Scientist: The target is a bacterial WbqC family protein: MKRIACHQPNFFPHLGFFRKLLMADVFVILDDVQFSRRSYTQRTLIKIQHTGKWLTVPVIKKGKYYQKIADVRIDNTRHWKKDHLMTFYYHYRAADYFDEIYPLLKDVYSEDFEFLMDFNMKGIRMIMSYLGIDKEFILSSELGIDKKGSEKILGIVKSLGGSVYVSGRGGSAYLVEEDFEREGIRIEFYPYPEPYPQLGFGFIKGLSIVDALFNIGMDTRRLIEP

The starting binder is a nanobody, numbered sequentially along its chain: QVKLEESGGGLVQAGGSLRLSCAASGRWDIIDQVGWFRQTPGKERELVAAIYLSSGRTHYADSVKGRFTISRDNAKSTVYLQMNSLKPEDTAVYYCAAARWVEELTYWGPGTQVTVSS

Folding the sequences together gives this model.
């Protein structure tokens, strides 16, 4: 059984991204799909007391109705790196693992980035390194699949010789399961990880994994294991 | 399924103390965390303190740290807020809130007025 997973290269992704990463034998970064403004590729959710706050990387609007994720440029005329780091400091300085995690975030921001994907991938690799995840990525652009949506996912799995596609629960909304079955490919769905202690009050699903890192450190690995 | 009621509010001189109670009826066993919020007219509610019911782990706003103490008595389905060294800026309506994480639900009490006179 060869397990394939795909995901956009999101900005400090939520826990589900990393669980999918651990479950897959081959993980494909969807760099050649359409960028959507205000998607999780450009922004991530962090917690303030009992509510969520979007943390957004400003991007240059290209002026076309289609732009591949790999082509998206950061608007570096904005002081976004300083603003993000101040936001992390003010809202997470009371977290048990702040002194361990905050320097790692500063290192991610310390480099200059022209492209959004390059910044996002540095963030993903920092998280993988901290959690001891050793995985190689394939870029979907390198596979030459000229399809969209469910057909693109199926084409990727076929080109890599996969027999299982690993999907979060959201995939049921767009995957055409009959097409996968026709090709002898099984779709495995998995639930979102269990709750963990957060700062402030209540629990919010779908926050950036950095919220978990700040609050429970390395124990975050336990949440993402299948 | 959980109903909360605050008590212990009132008028107190600056430098004084009050103890608020939040009593719950219903399914206490499904509540993960209880918190105290406060609100002054024209402002949003702010979190004052919170406690995890199982572990007893606490959280405090910077403005009250060292002066306020949150505690729980699970046998009585009650959470307390001990407020010492009160200041006029602590004047607010104080609300108890209970969170059930799995369903992302929050239950609110009706609130109790605390007034700190100088």
């Amino acid at each position: 059984m060869k397990r394939i997973a795909c995901h956009q290269p999101n900005f400090f992704p939520h826990l589900g991204f990393f669980r999918k990463l651990l479950m897959a034998d081959v993980f494909v970064i969807l760099d050649d799909v359409q960028f959507s403004r205000r998607s999780y590729t450009q922004r991530t959710l962090i917690k303030i007391q009992h509510t969520g706050k979007w943390l957004t990387v400003p991007v240059i609007k290209k002026g076309k109705y289609y732009q591949k994720i790999a082509d998206v440029r950061i608007d570096n005329t904005r002081h976004w790196k300083k603003d993000h780091l101040m936001t992390f400091y003010y809202h997470y300085r009371a977290a048990d693992y702040f002194d361990e995690i905050y320097p790692l975030l500063k290192d991610v921001y310390s480099e200059d980035f022209e492209f959004l994907m390059d910044f996002n991938m540095k963030g993903i690799r920092m998280i993988m390194s901290y959690l001891g995840i050793d995985k190689e990525f394939i870029l979907s652009s390198e596979l030459g699949i000229d399809k969209k949506g469910s057909e693109k996912i199926l084409g990727i799995v076929k080109s890599l010789g996969g027999s299982v596609y690993v999907s979060g629960r959201g995939g049921s909304a767009y995957l055409v399961e009959e097409d996968f079955e026709r090709e002898g490919i099984r779709i495995e769905f998995y639930p979102y990880p269990e709750p963990y202690p957060q700062l402030g009050f209540g629990f919010i699903k779908g926050l950036s994994i950095v919220d978990a890192l700040f609050n429970i450190g390395m124990d975050t690995r336990r949440l993402i294991e299948p | 399924q959980v109903k909360l009621e605050e008590s212990g509010g009132g008028l107190v001189q600056a430098g004084g103390s009050l103890r608020l109670s939040c009593a719950a009826s219903g399914r206490w066993d499904i509540i993960d965390q209880v918190g105290w919020f406060r609100q002054t007219p024209g402002k949003e509610r702010e979190l004052v303190a919170a406690i995890y019911l199982s572990s007893g782990r606490t959280h405090y706003a910077d403005s009250v740290k060292g002066r306020f103490t949150i505690s729980r008595d699970n046998a009585k389905s009650t959470v307390y807020l001990q407020m010492n060294s009160l200041k006029p800026e602590d004047t607010a309506v104080y609300y108890c809130a209970a969170a059930r994480w799995v369903e992302e639900l929050t239950y609110w009490g009706p609130g109790t007025q605390v007034t700190v006179s100088s």

How does it sit?

Colleague: Mainly against the target's loop from Pro195 to Lys205. Target Phe201 is surrounded by binder Gln33, Phe37, Leu47, Ala97, Ala99 and Thr106. Binder Tyr52 and Trp101 also meet this loop, while binder Arg57 forms a salt bridge with target Asp96. All the structures and outcomes here are computed predictions, not measurements.

Scientist: The first round is G35E, in CDR1, where the glycine just grazes target Phe201. Does it improve predicted binding, or is it a liability?

Colleague: It's a severe liability, and no reliable pose emerges. Glutamate probably forces bulk and charge into the space beside a hydrophobic ring.

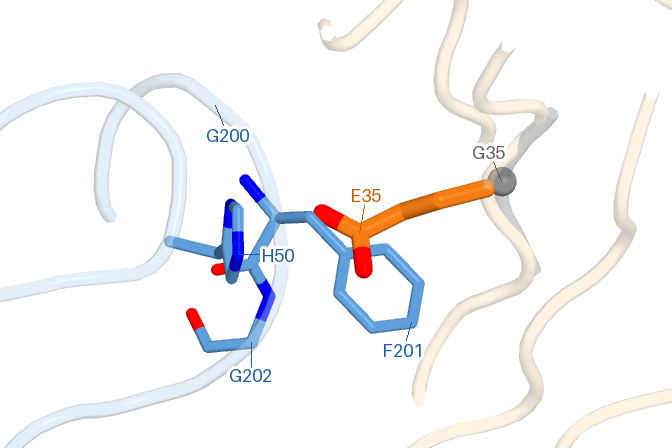
G35E laid onto the earlier pose near target His50 and Gly200 to Gly202, with the old residue gray, the new one orange and the target blue. Dashes in these pictures mark polar contacts in a single prediction; the text goes by what most predictions agree on, which may be fewer bonds.

Scientist: Next is Q33V+W101M. Gln33 in CDR1 touches target Phe201 and hydrogen-bonds to the backbone of Gly200 and Gly202. Trp101 in CDR3 rests against target Pro195, Pro197, Gly202 and Phe203. Is predicted binding gained or reduced?

Colleague: Greatly reduced, with no dependable pose. Valine's side chain cannot make those hydrogen bonds and methionine has no ring, but the two effects can't be separated here.

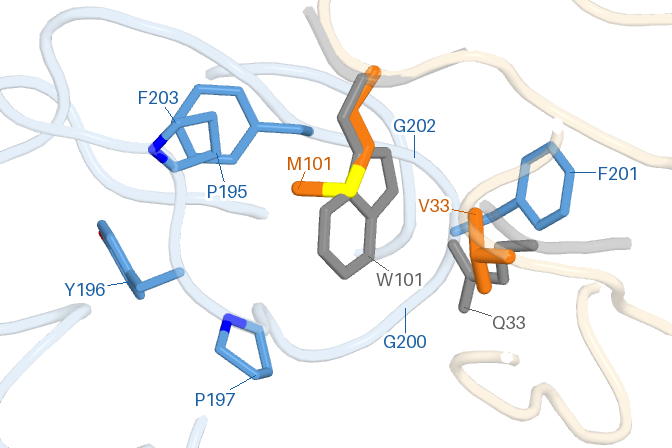
Q33V+W101M beside target Pro195 to Pro197 and Gly200 to Phe203.

Scientist: Does Q33M alone, replacing that same hydrogen-bonding glutamine, represent an improvement?

Colleague: No, a predicted regression, and the pose is uncertain. Methionine is about as long as glutamine but lacks its amide, which suggests the target's backbone needs a polar partner here.

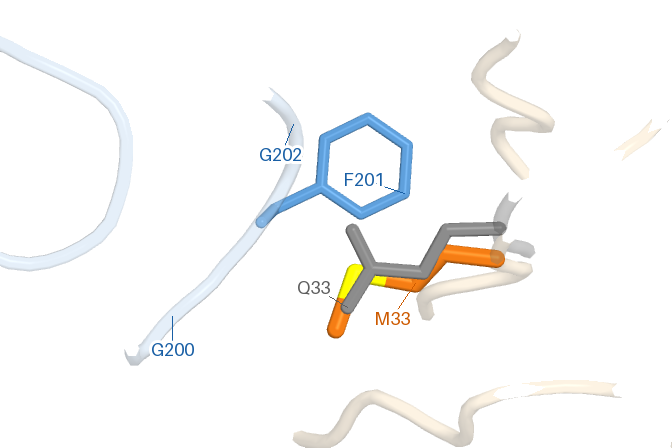
Q33M beside target Gly200, Phe201 and Gly202.

Scientist: Suppose someone swaps in A50M+T106R. Ala50 in CDR2 brushes target Gly200 and Phe201, and Thr106 in CDR3 lies against Phe201. Would that be an upgrade?

Colleague: No, a predicted downgrade, without a trustworthy pose. Either longer side chain might crowd target Phe201.

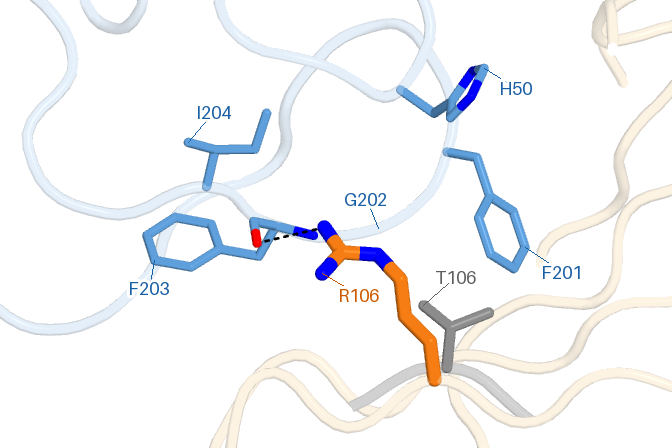
T106R near target His50 and Phe201 to Ile204.

Scientist: W101Y changes the ring that meets the target's two prolines, Gly202 and Phe203. Does it reduce affinity?

Colleague: No, predicted affinity seems steady, so the starting design remains the running best. Tyrosine keeps target Pro195, Gly202 and Phe203 but lets go of Pro197. A single aromatic ring apparently suffices.

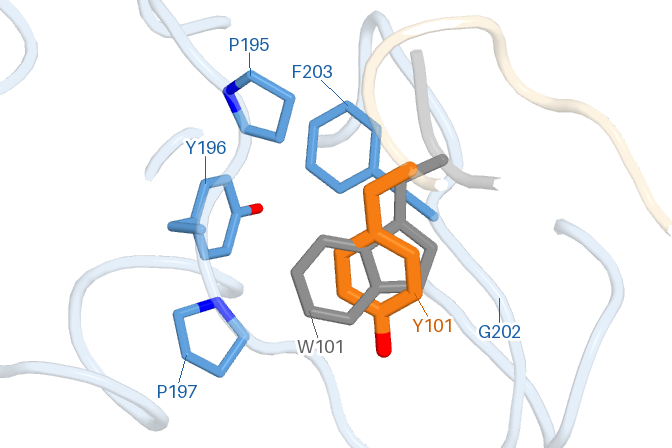
W101Y beside target Pro195 to Pro197, Gly202 and Phe203.

Scientist: In V34E+A99L, CDR1's Val34 only skims target Phe201, while CDR3's Ala99 sits against it. Does this variant bind more tightly or more loosely than the running best?

Colleague: More loosely, by prediction, and its placement is unclear. Leucine may be too large beside the ring, or glutamate may disturb a position that usually faces the nanobody's core.

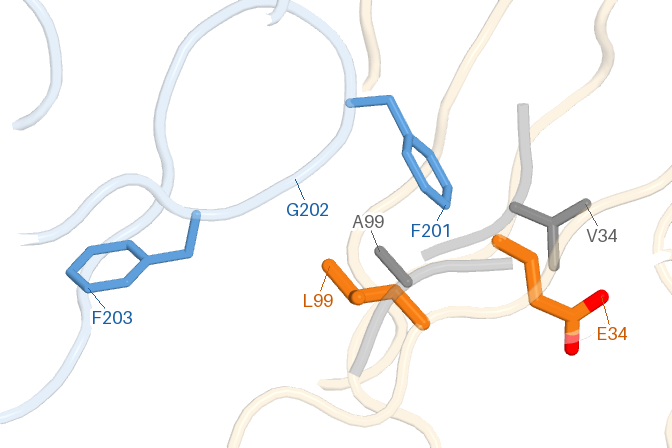
V34E+A99L near target Phe201, Gly202 and Phe203.

Scientist: Q33N shortens the side chain that bonds to the backbone of target Gly200 and Gly202. Does it improve binding, or is it a liability?

Colleague: It improves predicted binding and becomes the running best. Asparagine keeps those hydrogen bonds and the Phe201 contact, although binder Tyr52 loses its bond to the backbone of target Gln198. The contacts don't explain the gain; perhaps a shorter, less flexible side chain holds the amide in place more easily.

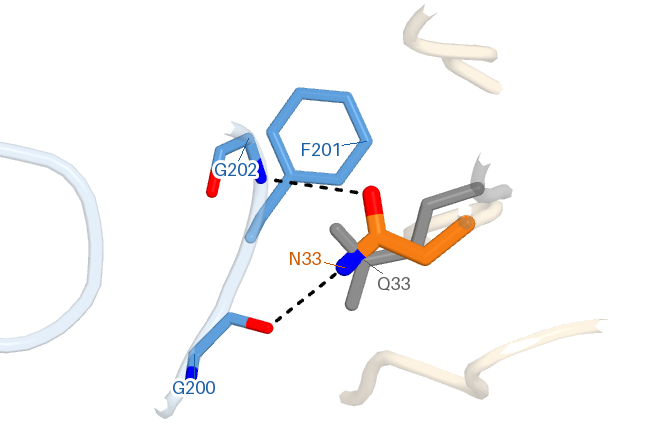
Q33N beside target Gly200, Phe201 and Gly202.

Scientist: With Asn33 in place, binder Trp101 touches target Tyr196, Pro197, Gly202 and Phe203. Is binding gained or reduced with W101F?

Colleague: Gained, in the prediction, so this edit is carried forward too. Phenylalanine meets target Pro195, Gly202 and Phe203, and binder Tyr52 regains its bond to Gln198. A compact, nonpolar ring may suit this patch best. Tyrosine makes the same contacts, but it appears only alongside Gln33, so that comparison is indirect.

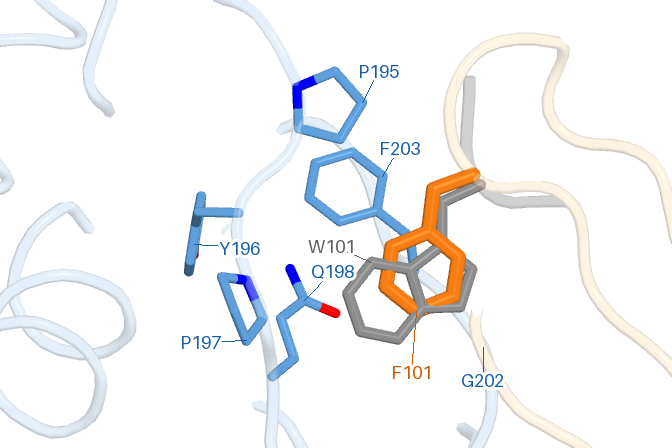
W101F beside target Pro195 to Gln198, Gly202 and Phe203.

Scientist: N33H+H59K replaces the amide bonded to the target's two glycines, along with a CDR2 histidine touching target Gly200. Does it represent an improvement?

Colleague: No, a large predicted regression, with no convincing pose. A histidine ring at position 33 may not match the amide's bonding geometry, though the new lysine could equally be responsible.

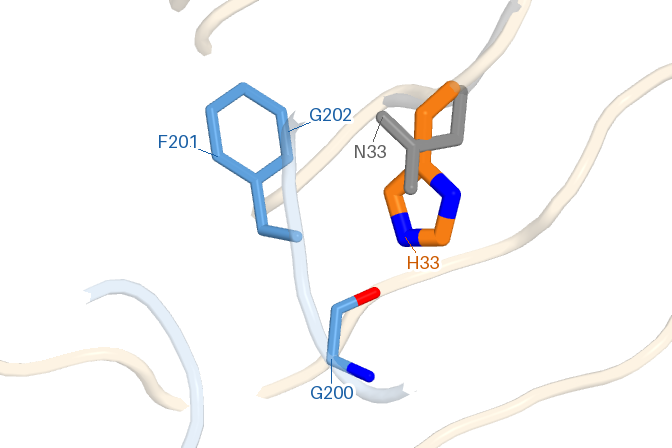
N33H laid onto the earlier pose beside target Gly200, Phe201 and Gly202.

Scientist: Suppose F101L replaces the ring lying against target Pro195, Gly202 and Phe203. Would that be an upgrade?

Colleague: No, a steep predicted downgrade. Leucine touches the same residues, and binder Arg57 even adds a hydrogen bond to target Asn215, so the contacts alone don't account for it. A flat aromatic face probably fits against proline and glycine more closely than a branched chain does.

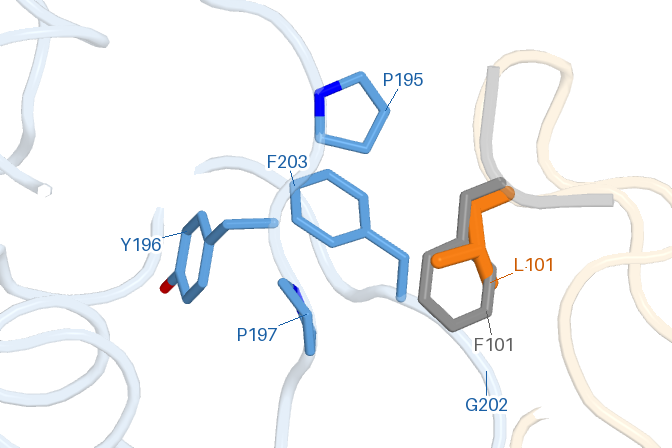
F101L beside target Pro195 to Pro197, Gly202 and Phe203.

Scientist: Now A50R+Y52F, both in CDR2. Ala50 contacts target Phe201, while Tyr52 leans on target Pro197 and bonds to the backbone of Gln198. Does this reduce affinity?

Colleague: Yes, predicted affinity falls sharply, and no pose is credible. Arginine may bring too much bulk and charge near target Phe201, and the edit at 52 removes a hydroxyl. Neither is tested alone.

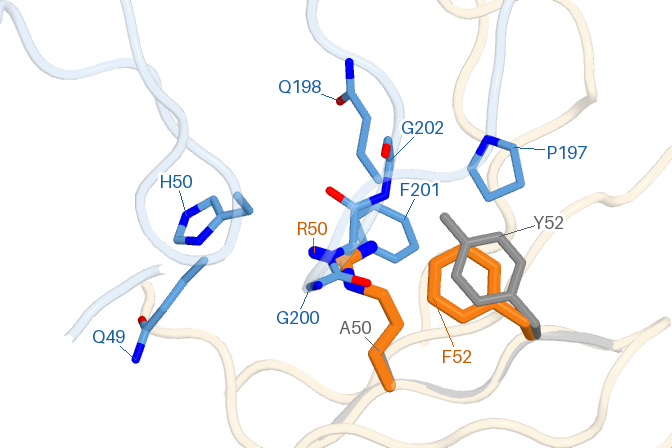
A50R+Y52F laid onto the earlier pose near target Gln49, His50, Pro197, Gln198 and Gly200 to Gly202.

Scientist: F101I also replaces the ring on target Pro195, Gly202 and Phe203. Is binding tighter or looser than for the running best?

Colleague: Much looser, as modelled, with no settled pose. Together with leucine, this suggests that hydrophobicity is not enough at position 101 and that the ring's shape matters.

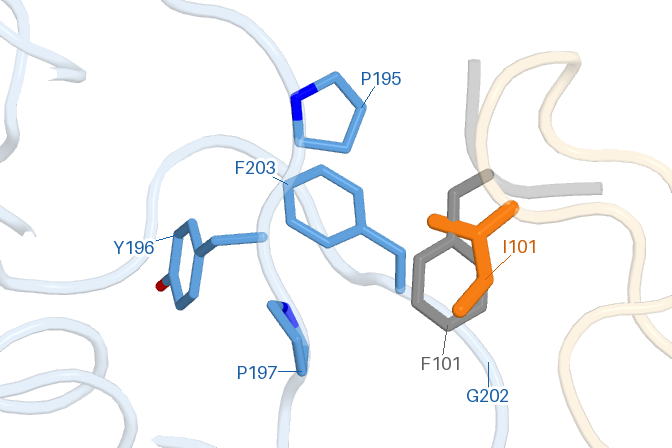
F101I beside target Pro195 to Pro197, Gly202 and Phe203.

Scientist: G35K puts a lysine at the glycine that grazes target Phe201. Does it improve binding, or is it a liability?

Colleague: It's a predicted liability. The binder adopts a different pose, with Lys35 hydrogen-bonding to the backbone of target Ala173 and touching Val176. Since both charges fare poorly here, lack of room in the original pose is a likely cause.

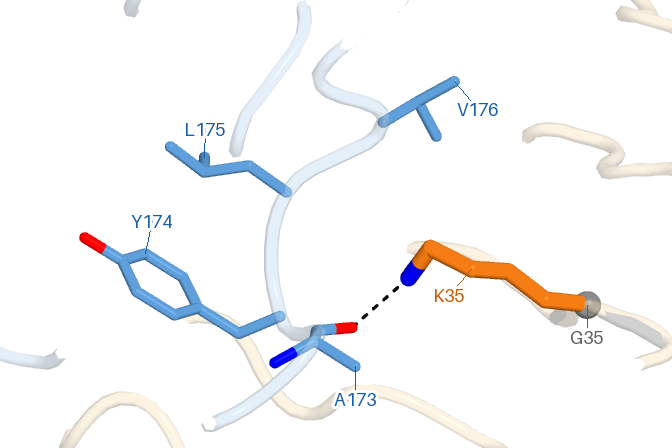
G35K with the old binder laid onto the new pose, near target Ala173 to Val176.

Scientist: R100N+V102R flanks binder Phe101 in CDR3. Arg100 has no consistent target contact, and Val102 only brushes target Pro195. Is binding gained or reduced?

Colleague: Gained, by prediction, making this the running best. Asn100 still has no stable contact, and Arg102 only brushes Pro195, so direct contacts don't explain it. The pair might alter how CDR3 presents its ring, but neither edit can be credited alone.

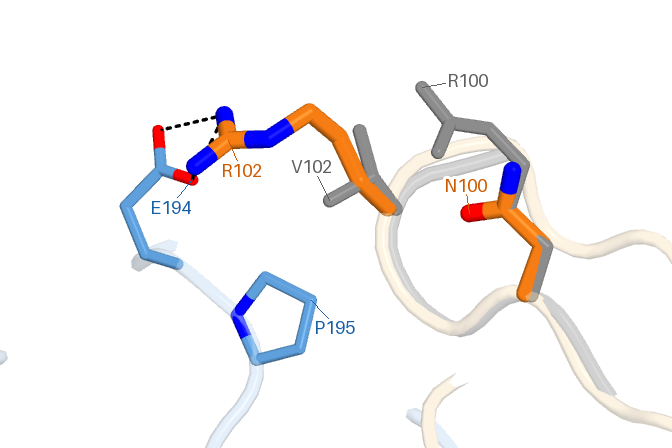
R100N+V102R near target Glu194 and Pro195.

Scientist: Which design is best overall?

Colleague: The one carrying Q33N+R100N+W101F+V102R: QVKLEESGGGLVQAGGSLRLSCAASGRWDIIDNVGWFRQTPGKERELVAAIYLSSGRTHYADSVKGRFTISRDNAKSTVYLQMNSLKPEDTAVYYCAAANFREELTYWGPGTQVTVSS

It is predicted to bind far better than the start, with a confidently modelled interface.

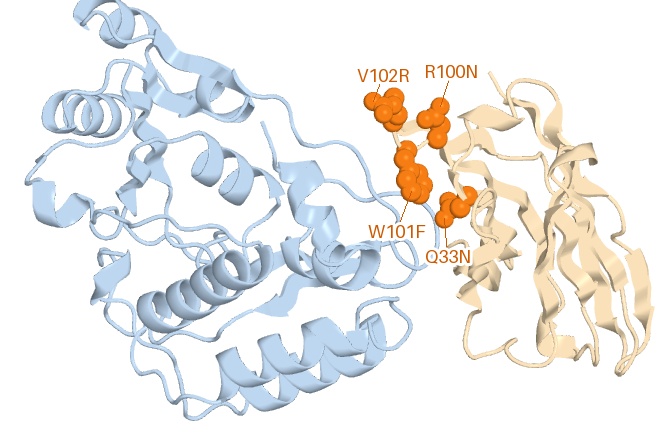
The final complex, with the target pale blue, the binder pale orange and side chains that differ from the start as orange spheres.

Scientist: So what does this target want from a binder?

Colleague: The predictions favor a snug, uncharged pocket for target Phe201, lined by binder Phe37 and Leu47 and the small Gly35, Ala50, Ala97, Ala99 and Thr106. They favor an amide at binder position 33, preferably asparagine, for the backbone of target Gly200 and Gly202. Position 101 calls for an aromatic ring, preferably phenylalanine, against target Pro195, Gly202 and Phe203, with Asn100 and Arg102 together flanking it.

Around that core, the best design keeps Tyr52 on target Pro197 and Gln198, and salt bridges from Arg57 to target Asp96 and from Glu104 to target Lys205, though none is tested in isolation. The predictions argue against nonpolar side chains at 33, aliphatic ones at 101, and long or charged ones around target Phe201, where the evidence beyond position 35 comes from paired edits.